The target was a DUF3168 domain-containing protein from Vibrio, possibly represented here by a single domain. Its binding site combined a helix near the N-terminus, several strand residues, and a loop carrying both hydrophobic and charged side chains.

Target sequence: MIEILLANKLNDITTNNYPIKLPEKAIKPALVYTVINKNKHKHLDKSKHYTLTFQVNVFADSYKQAKLLQEQVEDAFDERDAVETINKQEYTLQSYVVNVVDLFSLNTNQIAIDIQVEYMIG

Starting minibinder, 80 residues: NPPPNESEEEADFIARIFLEYAFNDPAYDKPGEKLEVVKMVMKQLKSYGDADIDFILTNMAKYDPEFAQLLREEWARLRQ

Structure prediction before any mutation:
């Protein structure tokens, strides 16, 4: 699954990351990731070519902590190329950050980071 | 007999994610080390509420009933 490959990059930042939603008892800081708008593209070279948005939400106890995690997520994904293998399947990825939104409310330090991912299988 | 709500579909997806992590851990296939994988997964699962954990493990059992059972045993141990 492409989701595991993307989530493995988050493990290099913190192992306290979760798919889809922040667990009720999760400690902060934490990352929550989801995949939206996965699209398959047909190419003449027979490659399987996909685009998706990988959204990472940072949840933190302070503004500084949130911004430090945002920087690490951006460094991992912004203008990056990678070739990765998972389950003996090779993926070629290109990713870049397309949007960052601060979602602060009373006692909430949350940042939503949208990452455009283009990948090919094989 | 209402249809499953969206939380069951989320639990199914979360279960599949945790199983994929377990499958990719070299310790998963080593009987003397598999319990380390169980404890590692349960360490993250314990951050969920009890109802969510139950839904995740129920859905996980559709794919790997043995691993799901090991997780339920670890979950019971942590609740003592």
């Amino acid at each position: 699954m492409i989701e595991i490959l993307l989530a493995n990059k988050l493990n290099d930042i913190t192992t306290n990351n979760y798919p889809i939603k922040l667990p009720e008892k999760a400690i902060k800081p934490a990352l929550v990731y989801t995949v939206i708008n996965k699209n398959k593209h047909k190419h003449l070279d027979k490659s399987k070519h996909y685009t998706l948005t990988f959204q990472v939400n940072v949840f933190a106890d302070s503004y500084k902590q949130a911004k430090l995690l945002q920087e690490q997520v951006e460094d991992a994904f912004d203008e990056r190329d990678a070739v990765e293998t998972i389950n003996k399947q090779e993926y070629t990825l290109q990713s870049y950050v397309v949007n960052v939104v601060d979602l602060f409310s009373l006692n909430t330090n949350q940042i939503a980071i949208d990452i455009q991912v283009e990948y090919m299988i094989g | 007999n209402p249809p499953p709500n969206e939380s069951e579909e989320e639990a199914d997806f979360i279960a599949r994610i945790f199983l994929e992590y377990a499958f990719n851990d070299p310790a998963y296939d080593k009987p003397g080390e598999k319990l380390e994988v169980v404890k590692m997964v349960m360490k993250q699962l314990k951050s969920y509420g009890d109802a969510d954990i139950d839904f995740i493990l129920t859905n996980m059992a559709k794919y790997d009933p043995e691993f799901a059972q090991l997780l339920r045993e670890e979950w019971a141990r942590l609740r003592q």

Helix 1 of the binder lay against target Met1, Glu3, Ile4, Pro19 and Ile20, while the end of helix 2 met target Tyr18 and the loop from Pro23 to Ala26. All structures and effects on binding were computed, not measured.

The first variant was Q44R+Q69K. In helix 2, binder Gln44 hydrogen-bonded to the backbone of target Thr15 and Asn17 and touched Tyr18, whereas Gln69 in helix 4 had no lasting contact. The pair was predicted to be neutral, so the start remained the working design. Arg44 bonded to target Asn11 instead, perhaps offsetting the lost contacts, and Lys69 found no partner.

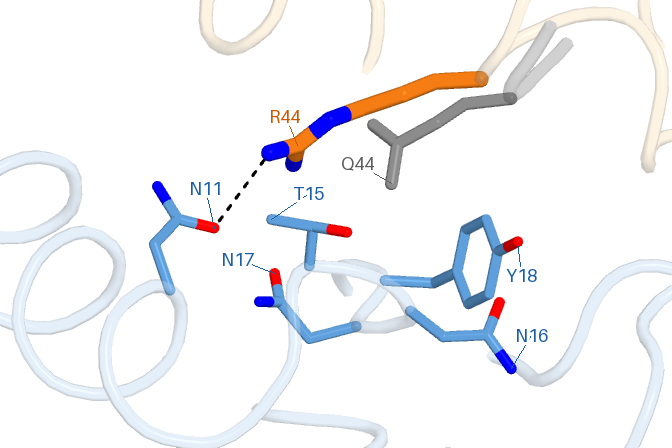
Q44R near target Asn11, Thr15, Asn17 and Tyr18, with the old side chain gray, the new one orange and target residues blue. Each close-up shows one of several predicted models, with close polar atoms joined by dashes; the text follows the consensus of the predictions, so the two can differ.

S47F replaced a helix 2 serine that hydrogen-bonded to target Tyr18, rested against Pro23 and Ala26, and paired its backbone with Glu24 and Lys25. It performed about equally in silico and was not kept. Phe47 lost target Tyr18 but lay along Pro23, Lys25 and Ala26, so nonpolar contact may have compensated for lost hydrogen bonds.

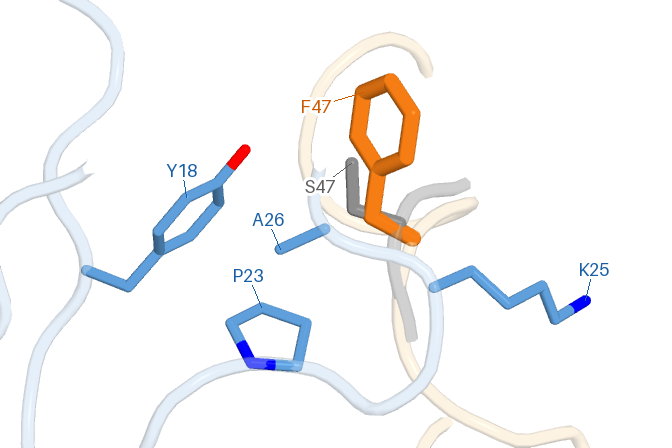
S47F with target Tyr18, Pro23, Lys25 and Ala26.

I17V shortened a helix 1 side chain that touched target Ile4 and Pro19. It was predicted to be tolerated, without gain, and isoleucine stayed. Valine reached only Pro19, suggesting that the Ile4 contact from this position mattered little.

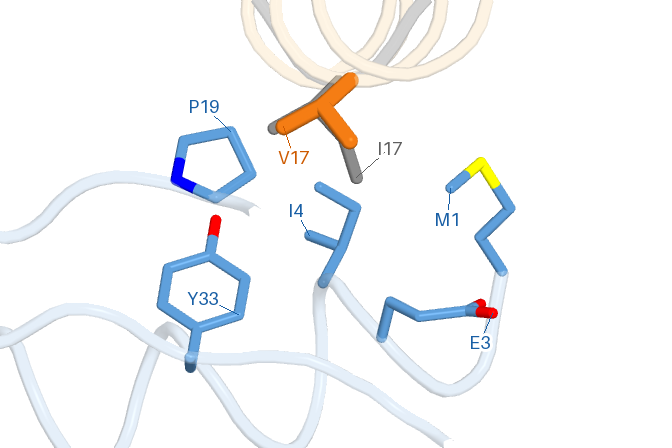
I17V among target Met1, Glu3, Ile4, Pro19 and Tyr33.

K46L+S47A changed binder Lys46, which grazed target Lys25, along with the serine bonded to target Tyr18. This variant outperformed the start in silico and became the working design. Ala47 fitted against target Tyr18, Pro23 and Ala26 and kept the backbone bond to Lys25, while Leu46 remained peripheral. Target Lys21 switched its salt bridge from binder Asp52 to Glu10, leaving Asp52 near the like-charged target Glu24. Alanine's helix preference or the removal of a positive charge near Lys25 could have helped, but neither mutation was tested alone.

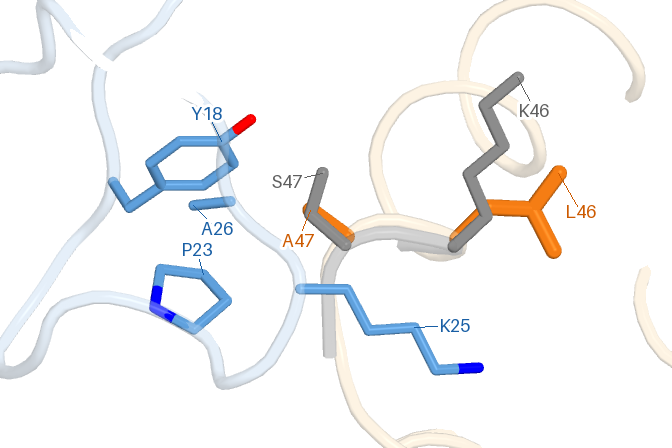
K46L+S47A beside target Tyr18, Pro23, Lys25 and Ala26.

A47W put tryptophan where that alanine met target Tyr18, Pro23 and Ala26. It was computed to be unfavorable and was dropped. The complex could not be modelled reliably, though the indole may simply have been too bulky where the two backbones met.

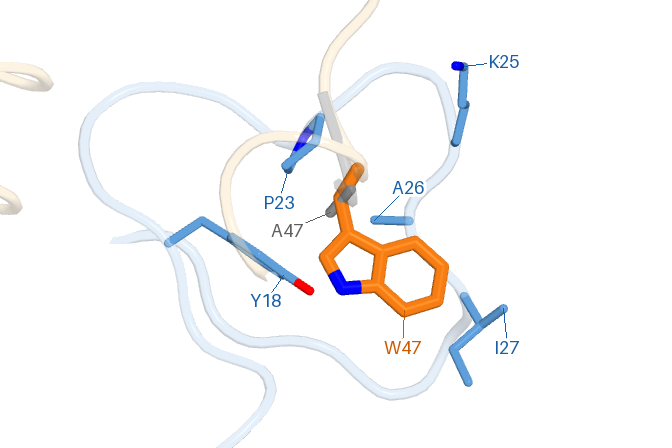
A47W with target Tyr18, Pro23, Lys25, Ala26 and Ile27.

Y48Q altered the adjacent binder loop, where Tyr48 lay against target Tyr18 and Pro23. The mutation was predicted to be strongly deleterious, and tyrosine was retained. No dependable binding arrangement emerged, but a flexible, polar glutamine would plausibly be a poor substitute for a ring lying against other rings.

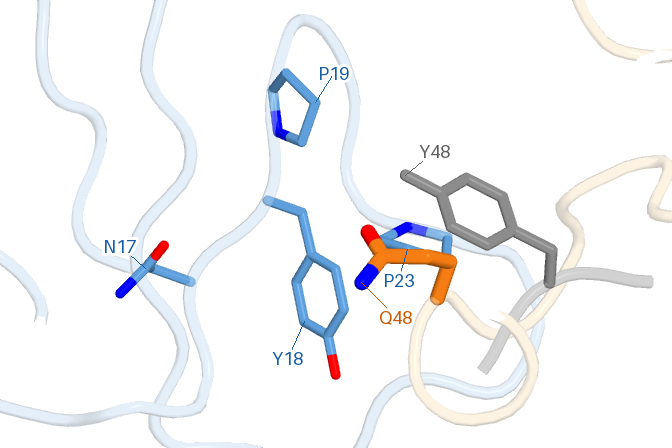
Y48Q superimposed on the earlier design's pose, near target Asn17, Tyr18, Pro19 and Pro23.

E6Y replaced a glutamate in the binder's N-terminal loop that only brushed target Lys21. Predicted to be advantageous, it was carried forward. Tyr6 settled against Lys21, probably because an aromatic face suits the hydrocarbon stem of lysine. Elsewhere, binder Ile14 gained contact with target Ile20, and binder Gln44 lost its bond to target Asn17.

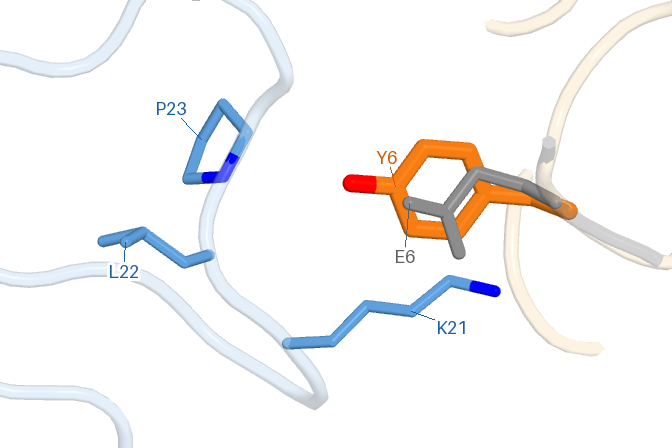
E6Y beside target Lys21, Leu22 and Pro23.

F23R changed a helix 1 phenylalanine that made no persistent contact with the target. The result was computed to be favorable, and arginine joined the working design. Arg23 had no steady partner either. Binder Arg16 gained contact with target Met1, while binder Glu20 and Tyr21 lost theirs with target Met1 and Ile4, respectively. These shifts did not clearly explain the gain.

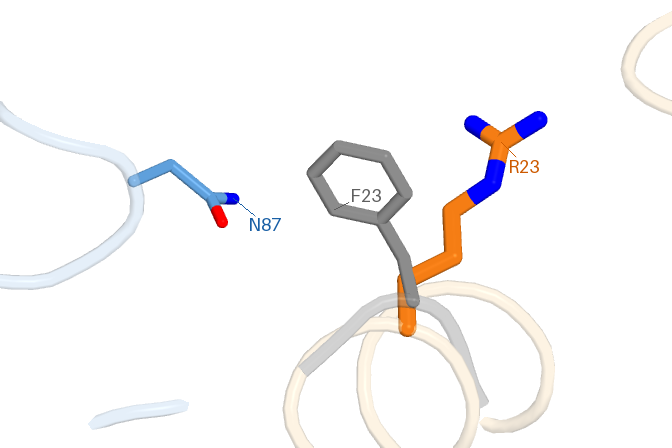
F23R with target Asn87.

A47I+Y48F changed both binder residues that lay against target Tyr18 and Pro23. It underperformed by a wide margin in silico and was discarded. Ile47 kept the side-chain contacts but lost a backbone bond to target Ala26, and Phe48 no longer reached target Tyr18. The branched isoleucine may have pushed this segment out of place, although this variant could not separate the two mutations.

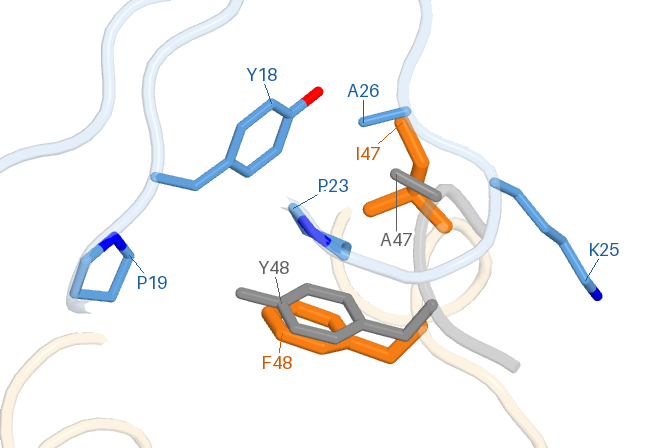
A47I+Y48F with target Tyr18, Pro19, Pro23, Lys25 and Ala26.

E20D shortened the helix 1 glutamate that touched target Ile4 and hydrogen-bonded to Asn87. The prediction was neutral, and glutamate stayed. Asp20 kept the Ile4 contact without the hydrogen bond, which therefore seemed to contribute little.

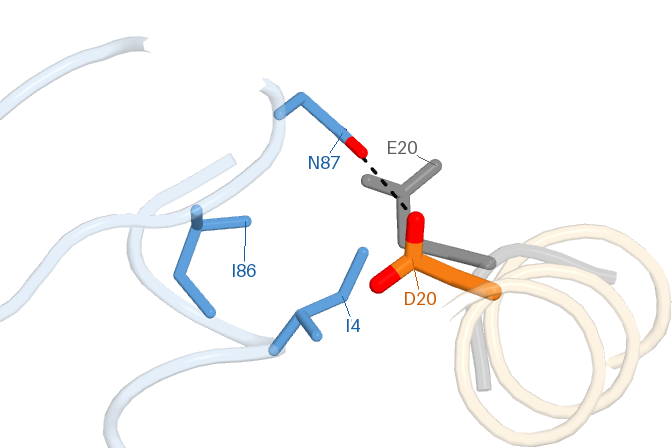
E20D near target Ile4, Ile86 and Asn87.

F18Y added a hydroxyl to binder Phe18, a helix 1 residue with no stable target contact. This was predicted to be beneficial and was adopted. The new tyrosine only skimmed target Tyr18 and Pro19, but binder Glu20 now touched target Met1 and Ile86 and bonded to the Met1 backbone. The benefit may thus have come indirectly, through the seating of helix 1.

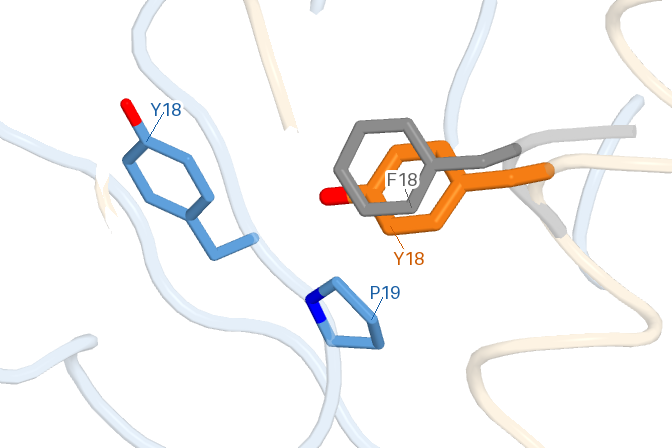
Binder mutation F18Y beside target Tyr18 and Pro19.

F13Y made the same substitution in helix 1 where the ring covered target Met1, Glu3, Pro19 and Ile20. It outperformed the working design in silico and replaced it. Tyr13 gave up Pro19, kept the other contacts and hydrogen-bonded to Glu3, so a ring with a polar tip appeared to suit this mixed surface. Binder Ile17 picked up target Pro19, and new hydrogen bonds joined binder Asn5 to target Glu24 and binder Glu20 to target Asn87.

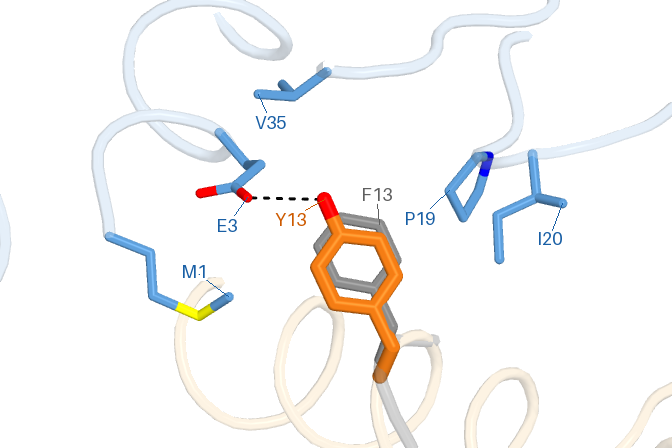
F13Y among target Met1, Glu3, Pro19, Ile20 and Val35.

E10Y replaced the helix 1 glutamate resting on target Ile20. It was predicted to be damaging and was set aside. Tyr10 still touched Ile20, but binder Ile17 lost target Glu3, and binder Glu20 and Asn24 lost backbone hydrogen bonds with target Asn87. The substitution may have shifted the whole helix.

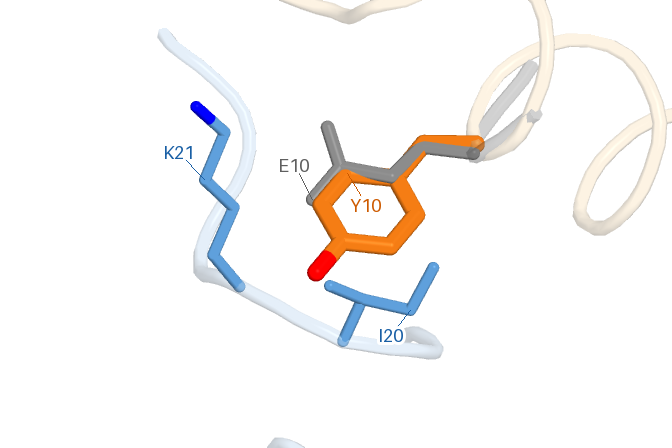
E10Y near target Ile20 and Lys21.

Y48F, now alone, removed the hydroxyl from the binder ring facing target Tyr18 and Pro23. It was predicted to be tolerated but was not adopted. Phe48 preserved both contacts, implying that the ring mattered more than its hydroxyl. This also pointed to Ile47, alone or in combination, as the likely problem in A47I+Y48F.

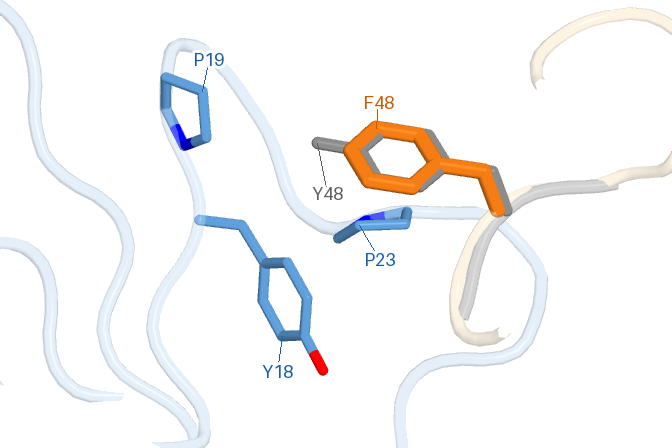
Y48F with target Tyr18, Pro19 and Pro23.

Y13R exchanged the binder tyrosine spanning target Met1, Glu3 and Ile20 for arginine. The variant underperformed in silico, so Tyr13 remained. Arg13 held only Ile20 and formed no salt bridge with Glu3, and the backbone bonds with target Asn87 disappeared. A complementary charge apparently could not replace the fit of the ring.

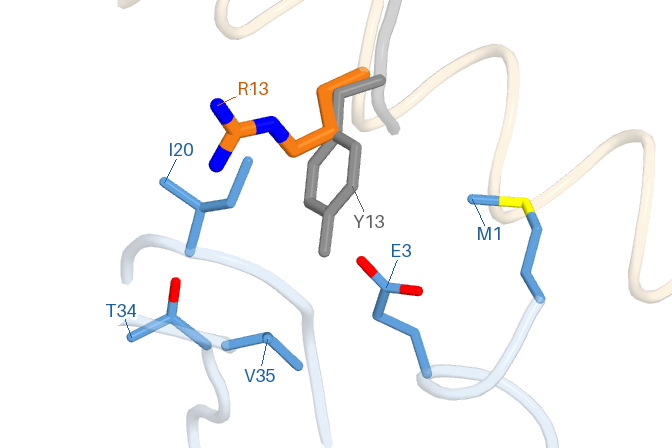
Y13R among target Met1, Glu3, Ile20, Thr34 and Val35.

E10V placed a small, branched side chain where binder Glu10 met target Ile20. It was computed to be unfavorable and was not kept. Val10 retained that contact, but binder Asn5, Ile14 and Ile17 lost interactions with target Lys21, Ile20 and Glu3, respectively. Glutamate may have surpassed both valine and tyrosine because it favors a helix and complements the nearby target Lys21.

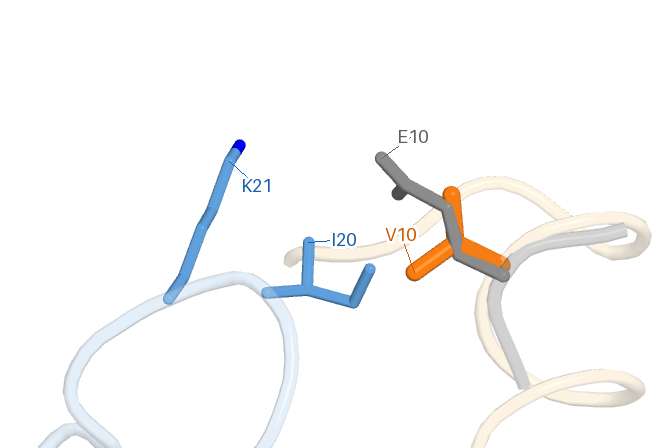
E10V beside target Ile20 and Lys21.

G49N gave a side chain to a binder loop glycine at the fringe of target Glu24 and Lys25. The effect was predicted to be neutral, and glycine stayed. Asn49 touched and hydrogen-bonded to Glu24, but an exposed bond may gain little over bonding to water.

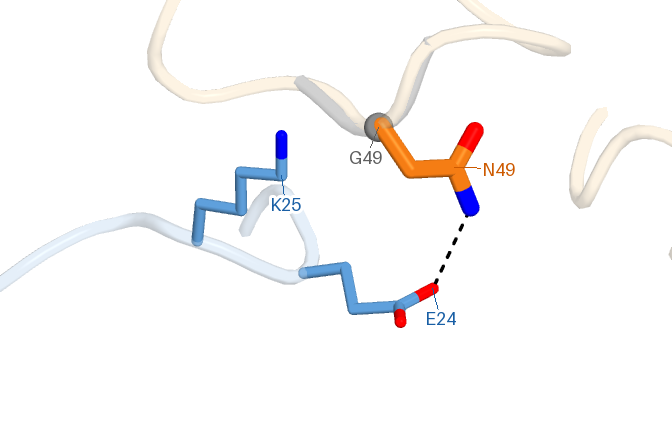
G49N with target Glu24 and Lys25.

L46Y enlarged the helix 2 leucine that lightly contacted target Lys25. It roughly matched the working design in silico and was left out. Binder Tyr46 and Tyr48 both gained backbone hydrogen bonds with Lys25, yet the new ring had no evident packing partner, which may explain the lack of benefit.

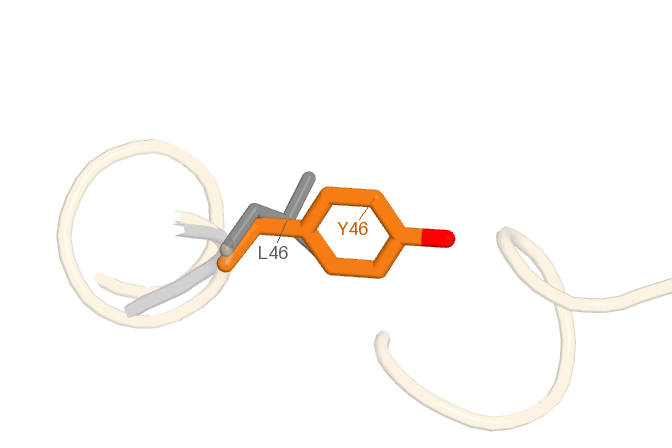
L46Y, with no target residue close enough to be drawn.

I17V+A47Q changed binder Ile17, now against target Glu3 and Pro19, and binder Ala47, against target Tyr18, Pro23 and Ala26. The combination was predicted to be deleterious and was rejected. Val17 made only glancing contacts, Gln47 lost the backbone bond to target Ala26, and binder Asn24 no longer rested against target Asn87. The earlier tolerance of I17V cast suspicion on glutamine, although the surrounding design had since changed.

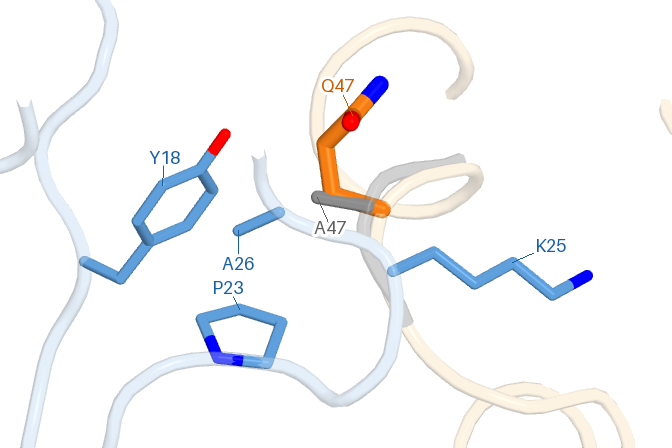
A47Q with target Tyr18, Pro23, Lys25 and Ala26.

The best design overall carried E6Y+F13Y+F18Y+F23R+K46L+S47A. It far outperformed the start in silico, and its interface was modelled with confidence.

Final sequence: NPPPNYSEEEADYIARIYLEYARNDPAYDKPGEKLEVVKMVMKQLLAYGDADIDFILTNMAKYDPEFAQLLREEWARLRQ

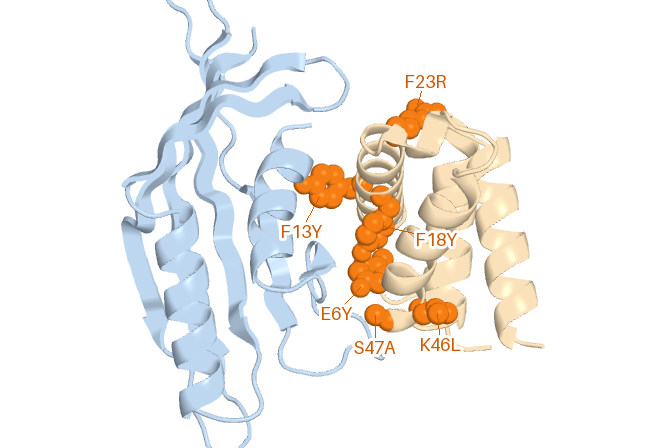
The whole final complex, with the target pale blue, the binder pale orange and side chains that differ from the start as orange spheres.

Against this target, the predictions favored a binder that engaged two patches. On the helix 1 side, they preferred tyrosine at binder position 13 to cover target Met1 and Ile20 and bond to Glu3, tyrosine at loop position 6 against target Lys21, and glutamate at position 10. Binder Ile14 and Ile17 supplied hydrophobic contact around target Pro19, while binder Glu20 and Asn24 reached target Asn87. Binder Tyr18 and Arg23 were also favored, probably for indirect reasons.

At target Tyr18 and Pro23, the predictions favored an aromatic ring at binder position 48 and alanine at 47, introduced together with Leu46, with the backbone close enough to pair with target Lys25 and Ala26. They argued against losing the ring at 13 or 48, placing tyrosine or valine at 10, and crowding 47 with tryptophan or, less certainly, isoleucine or glutamine. Extra hydrogen bonds from positions 46 and 49 brought no predicted advantage.